# Editing a nanobody against a sulfurtransferase

The target was a sulfurtransferase (predicted redox protein, regulator of disulfide-bond formation).

Target sequence: MDFQKEVDARGLNCPLPILRTKKALADMASGEVLKVLATDPGATRDFQAFAKQTGNELLSHAEVDKVFVFYMKRR

Starting nanobody, numbered sequentially: QLQLVESGGGLVQAGGSLRLSCTASGSVSIMGWFRQGPGKEREFVAVIDLSDGDTYYVDSVKGRFTISRDNAKNTLYLQMNSLKSEDTAVYYCAADRGRYFQLAYWGKGTRVTVSS

A model of the two together, with the target as the first chain:
Amino acid sequence: MDFQKEVDARGLNCPLPILRTKKALADMASGEVLKVLATDPGATRDFQAFAKQTGNELLSHAEVDKVFVFYMKRR
Amino acid sequence: QLQLVESGGGLVQAGGSLRLSCTASGSVSIMGWFRQGPGKEREFVAVIDLSDGDTYYVDSVKGRFTISRDNAKNTLYLQMNSLKSEDTAVYYCAADRGRYFQLAYWGKGTRVTVSS
Repeated sequence: MDFQKEVDARGLNCPLPILRTKKALADMASGEVLKVLATDPGATRDFQAFAKQTGNELLSHAEVDKVFVFYMKRR
Repeated sequence: QLQLVESGGGLVQAGGSLRLSCTASGSVSIMGWFRQGPGKEREFVAVIDLSDGDTYYVDSVKGRFTISRDNAKNTLYLQMNSLKSEDTAVYYCAADRGRYFQLAYWGKGTRVTVSS
């Protein structure tokens, strides 16, 4: 999937992946896509809740080689 | 050097309420609460981004805990309702001044004990 910005949050625990994602999205234009890498076991739940709470869209997520990959669309 | 001072901990029965306070000695961009229960690793509880007032909570406390800030007093609050024995922990205030949200500053903690 095409993306405009990437945040590497591997090795970080809740809430740091979410907070870094929020910061990155704030600097992006509406409709742009952020790629996020995370290893926190709770990341999928956290990013789903973050999308619901903020209105940013979670386009897709997957686990690749024990790394969670999220694509978020700036609202 | 930013200092964070927590207060408000204590002993409370299950189902009860407590309000924790954390006063910061200087300007901060983000503040939050973490807790460490007996024999457990420190875990996230709640955070507020002071630039826009956005909050985020760990699922286990949603609907029961409310984080808020009095900007005039430079004080962070955690209102804890419907307390359960699993909420027993030392609660730490954490903060950051920077733009990268590293949570570099931590208080010494305040103990909350929830008895059944």

All structures and binding effects described here were computed, not measured.

## Trial 1: I30D

The binder edit I30D scored below the starting nanobody, which remained the parent sequence. I30 had rested against target L19, and the variant could not be placed reliably. A charge probably suited this hydrophobic spot poorly.

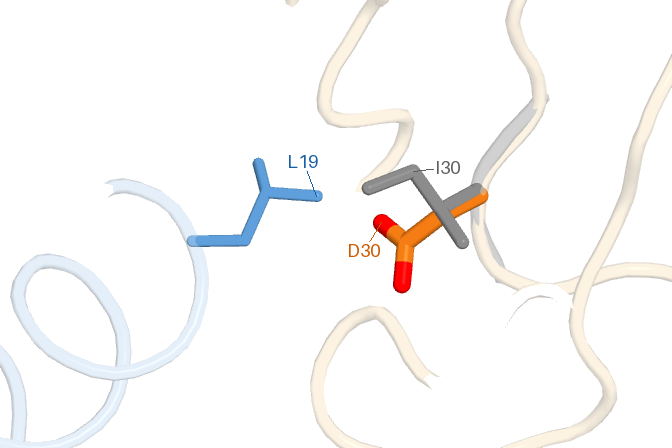
I30D overlaid on the earlier pose, with the old side chain gray, the new one orange and target L19 blue. In every panel, a dashed line is a polar contact in that particular model; the text counts only contacts that most of the models share.

## Trial 2: D49Y

D49Y was predicted to be severely damaging. Binder D49 had lain against target K22 and formed a salt bridge with it. The variant had no dependable pose, but losing the negative charge was a plausible cause.

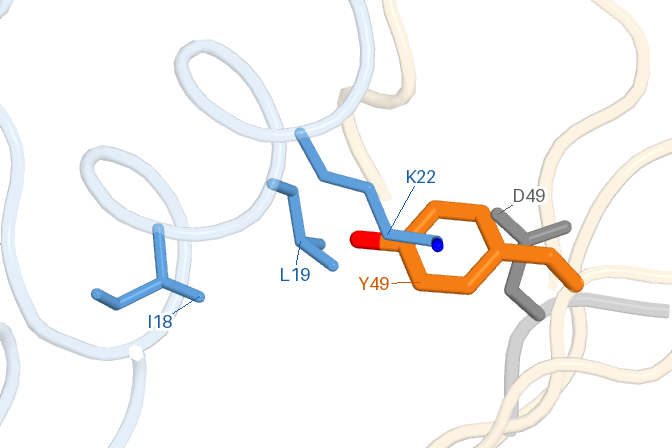
D49Y with target I18, L19 and K22.

## Trial 3: Y56P

Y56P underperformed in silico. Binder Y56 had hydrogen-bonded to target D46, and the variant's placement was uncertain. Proline lacks the hydroxyl and ring and constrains the backbone, any of which might have mattered.

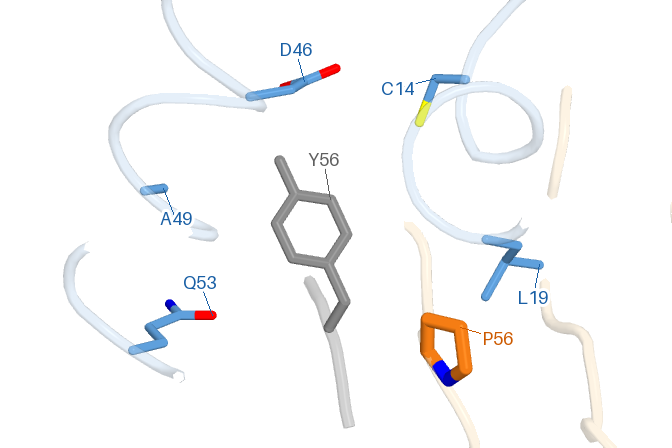
Y56P with target C14, L19, D46, A49 and Q53.

## Trial 4: F101Y

F101Y was predicted to be advantageous and entered the parent sequence. Either ring lay against target L19, while binder Y56 gained contacts with target I18 and Q53. The added hydroxyl showed no hydrogen bond to the target, so the benefit may have been indirect.

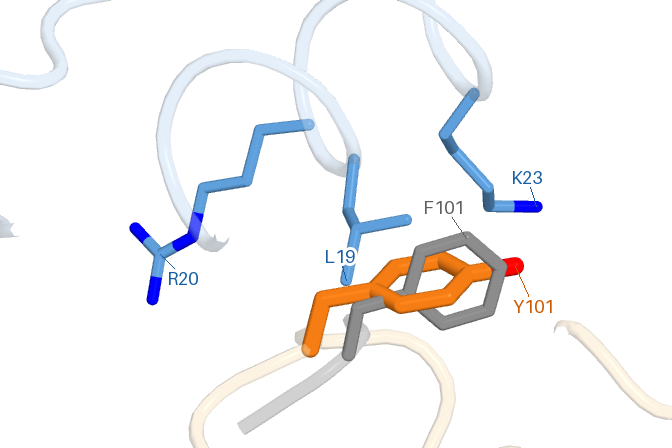
F101Y with target L19, R20 and K23.

## Trial 5: Y101R

Y101R outperformed the parent sequence in silico and was carried forward. Arginine gave up the contact with target L19 and only grazed L12 and L16. The pose shifted: binder D49 and D52 moved their salt bridges from target K22 to K23, and binder F34 left target P15. The gain probably reflected this rearrangement more than arginine's own contacts.

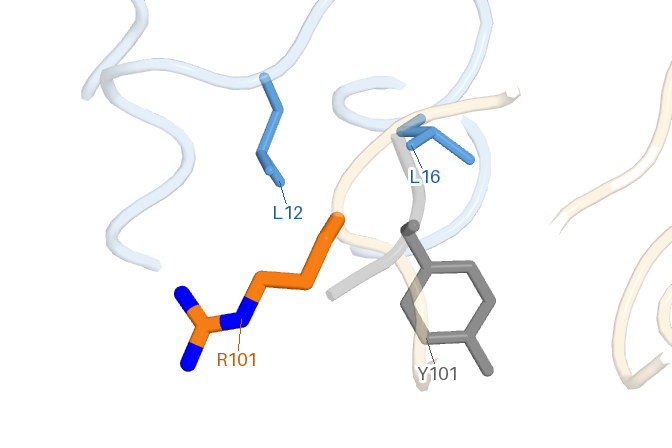
Y101R with target L12 and L16, the old binder overlaid on the new pose.

## Trial 6: D54N

D54N made the nanobody less likely to bind, by the model. Binder D54 had formed salt bridges with target K22 and K23. Asparagine touched target L19 and K23, and binder T55 gained a backbone hydrogen bond to target K22, but these apparently could not replace the charge pairing.

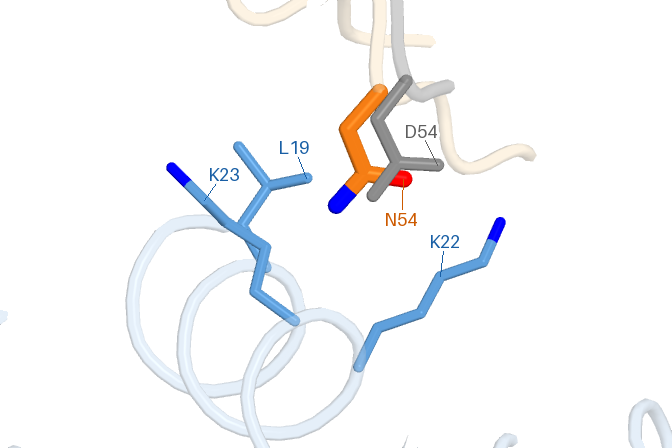
D54N with target L19, K22 and K23.

## Trial 7: Y100N

Y100N was predicted to be tolerated, with no gain, and was not kept. Binder Y100 had contacted target L19, R20 and K23, with a backbone hydrogen bond to R20. Asparagine merely brushed target L12 and L16. The contacts did not explain why this loss cost so little.

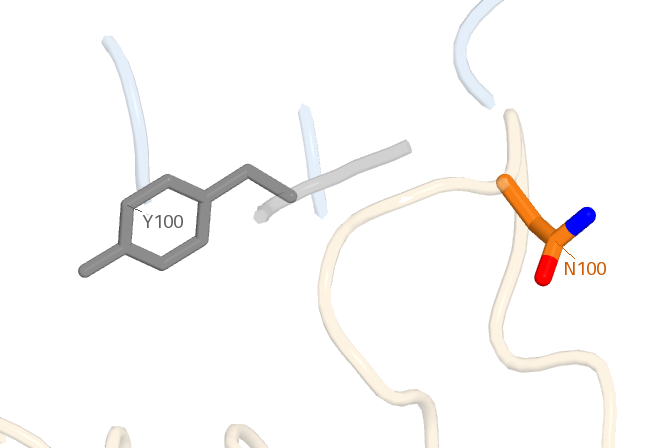
Y100N, the old binder overlaid on the new pose, with no target residue near enough to draw.

## Trial 8: Q102N

Q102N scored above the parent sequence and was adopted. Glutamine had only skimmed target N13 and L16. Asparagine, a methylene shorter, hydrogen-bonded to the backbone of target G11 and N13 and nestled against L12 and N13, suggesting that its amide sat at a better distance from this loop. Binder I30 also gained contact with target L16, and binder Y100 with target L12 and L16.

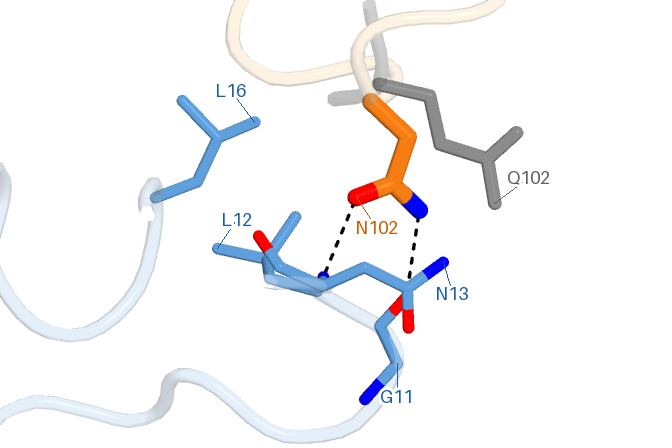
Q102N with target G11, L12, N13 and L16.

## Trial 9: D96K

D96K scored about level with the parent sequence, which stayed unchanged. Both side chains only grazed target L16. Binder R101 gained contact with target L12 and a hydrogen bond to the target's R10 backbone. This perhaps offset binder I30 leaving target L19 and binder Y100 leaving target L12 and L16.

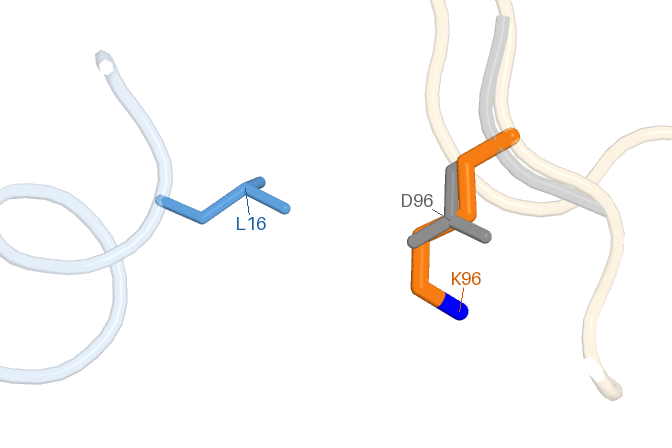
D96K with target L16.

## Trial 10: Y100E

Y100E was predicted to be damaging. Tyrosine had lain against target L12, L16 and R20. Glutamate instead made a salt bridge and a backbone hydrogen bond with R20, while binder I30 lost target L16. Since asparagine had been tolerated in an earlier parent sequence, a charge near the target's leucines may have mattered more than the missing ring.

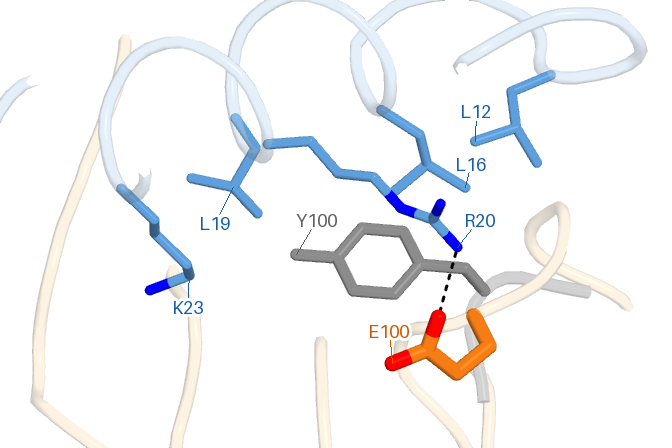
Y100E with target L12, L16, L19, R20 and K23.

## Trial 11: D96L

With D96L, the nanobody underperformed in silico. Aspartate had been at the margin of target L16, and leucine found no consistent partner. Binder I30 lost target L16 and L19, and binder Y100 lost target L12. Because either charge was accepted here, a hydrophobic side chain may have unsettled the surrounding binder loops.

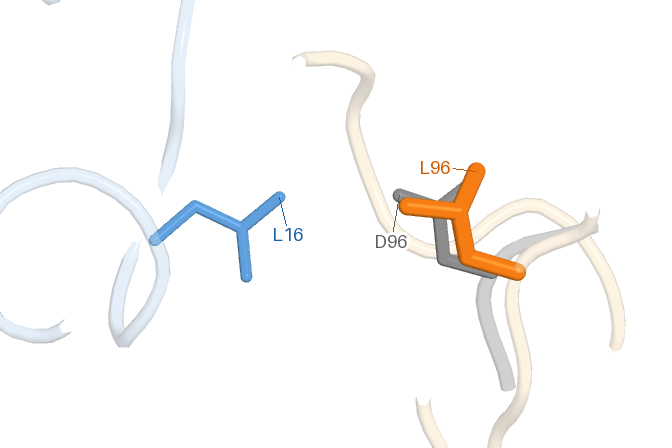
D96L with target L16.

## Trial 12: Y100W

Y100W scored below the parent sequence. Tryptophan kept the contact with target R20 but exchanged L12 and L16 for L19 and K23, and binder I30 lost target L16 and L19. The larger ring may have crowded I30 away from these leucines.

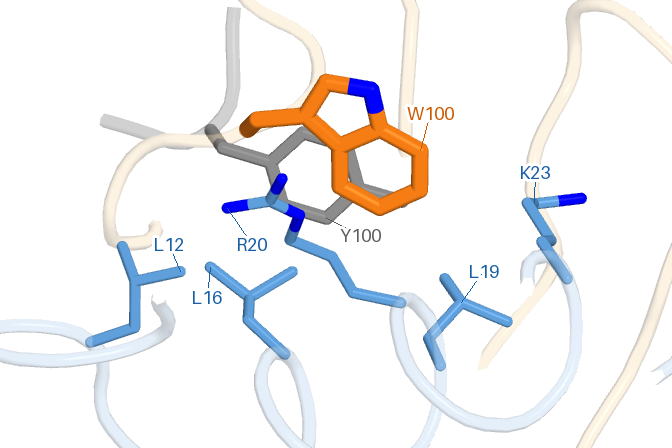
Y100W with target L12, L16, L19, R20 and K23.

## Trial 13: D49I

D49I left the nanobody far less likely to bind, by the model. Isoleucine traded the salt bridge with target K23 for contact with L19. Binder D54 also lost its bridge to target K23, and binder I30 and Y56 lost target L16 and Q53, respectively. Together with D49Y, this suggested that position 49 needed its negative charge.

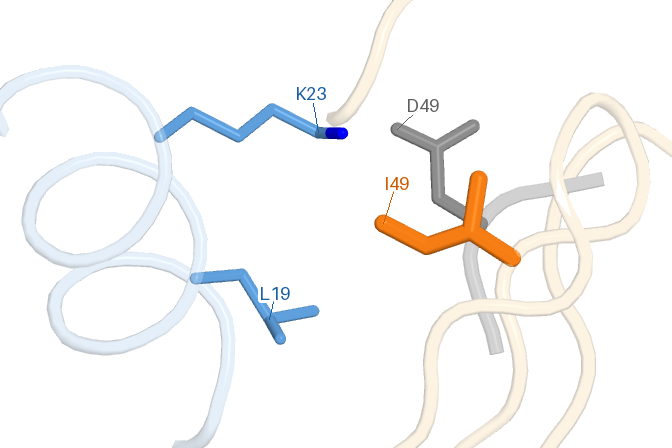
D49I with target L19 and K23.

## Trial 14: I30L

I30L underperformed the parent sequence in silico. Leucine kept target L19 but lost L16, and binder Y100 lost target L12 and L16 while gaining a backbone hydrogen bond to R20. Alongside I30D, this implied that isoleucine's branching mattered as well as its hydrophobicity.

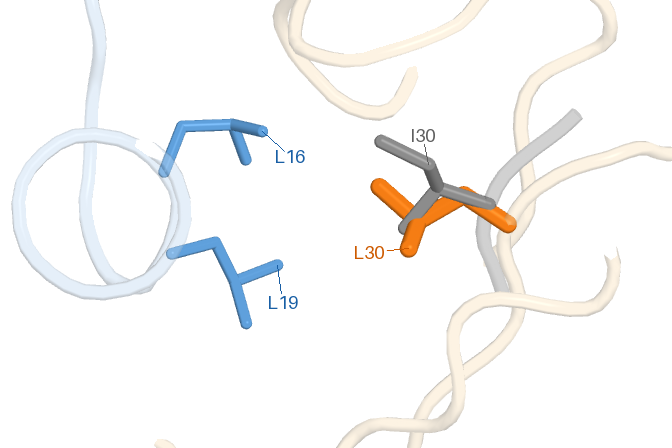
I30L with target L16 and L19.

## Trial 15: N102V

N102V scored far below the parent sequence. Valine only brushed target L16, losing the hydrogen bonds to the target's G11 and N13 backbone and the contacts with L12 and N13. Binder D49 and D52 gained salt bridges to target K22, while binder D54 lost its bridge to target K23. Without a side-chain amide, valine probably could not anchor the target loop.

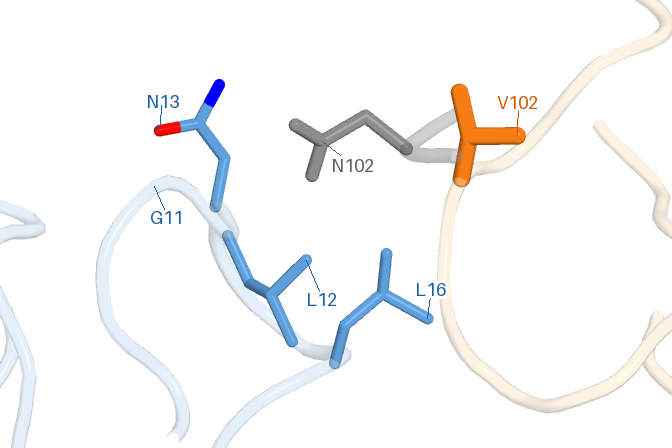
N102V with target G11, L12, N13 and L16.

## Trial 16: T55Y

T55Y was predicted to be tolerated but no better, and was not retained. Threonine and tyrosine each made only glancing contact with target K22, suggesting that this side chain contributed little to the interface.

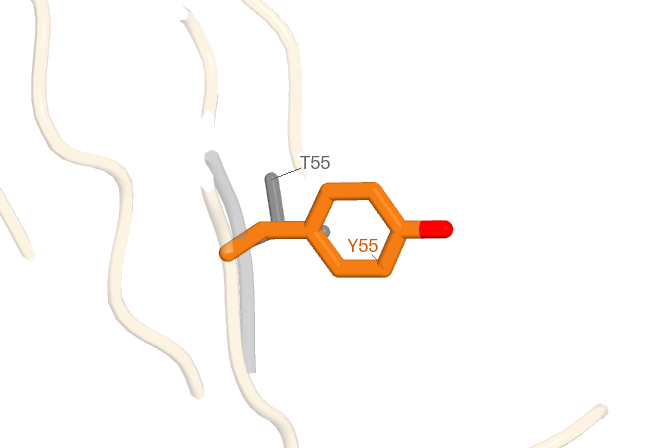
T55Y, with no target residue near enough to draw.

## Trial 17: D52L

D52L was predicted to be strongly damaging. Leucine lost the salt bridge to target K23 and made no lasting contact, and binder D49 lost that lysine too. New contacts elsewhere, including binder F34 against target P15, apparently could not make up for the disrupted acidic cluster.

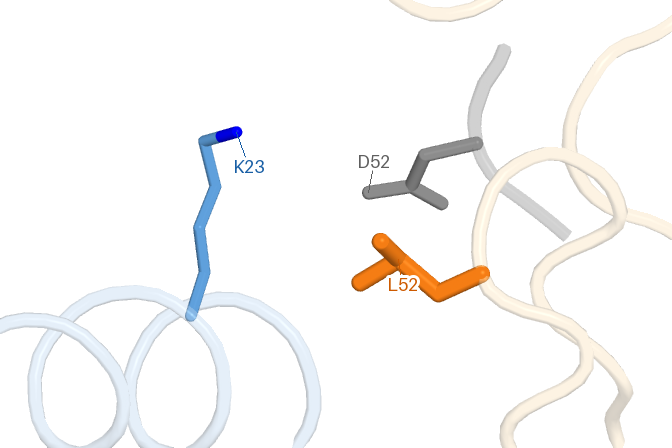
D52L with target K23.

## The resulting design

The best design came from trial 8 and scored far above the start, with a confidently predicted interface. It carried F101R, reached through F101Y, and Q102N.

Final sequence: QLQLVESGGGLVQAGGSLRLSCTASGSVSIMGWFRQGPGKEREFVAVIDLSDGDTYYVDSVKGRFTISRDNAKNTLYLQMNSLKSEDTAVYYCAADRGRYRNLAYWGKGTRVTVSS

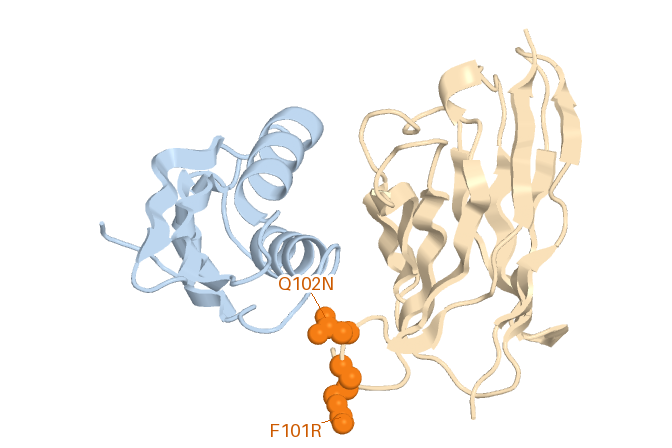
The final complex, with the target pale blue, the binder pale orange and the side chains changed by F101R and Q102N as orange spheres.

## What the predictions favored

The predictions favored acidic side chains at binder positions 49, 52 and 54, facing K22 and K23 on a target helix. They also favored a short amide, binder N102, against the target's G11–N13 loop, and isoleucine at binder position 30 against target L16 and L19. Arginine was the best residue tried at binder position 101, probably through its effect on the pose.

Binder Y56 lay against target I18, F50 and Q53, though only proline was tried in its place. Binder F44 and V47 covered target P15, and binder Y57, D59 and K62 hydrogen-bonded to target Q53, but these went untested.

The binder changes to avoid, by the model, were removing a charge from the acidic cluster, aspartate or leucine at 30, proline at 56, leucine at 96, glutamate or tryptophan at 100, and valine at 102.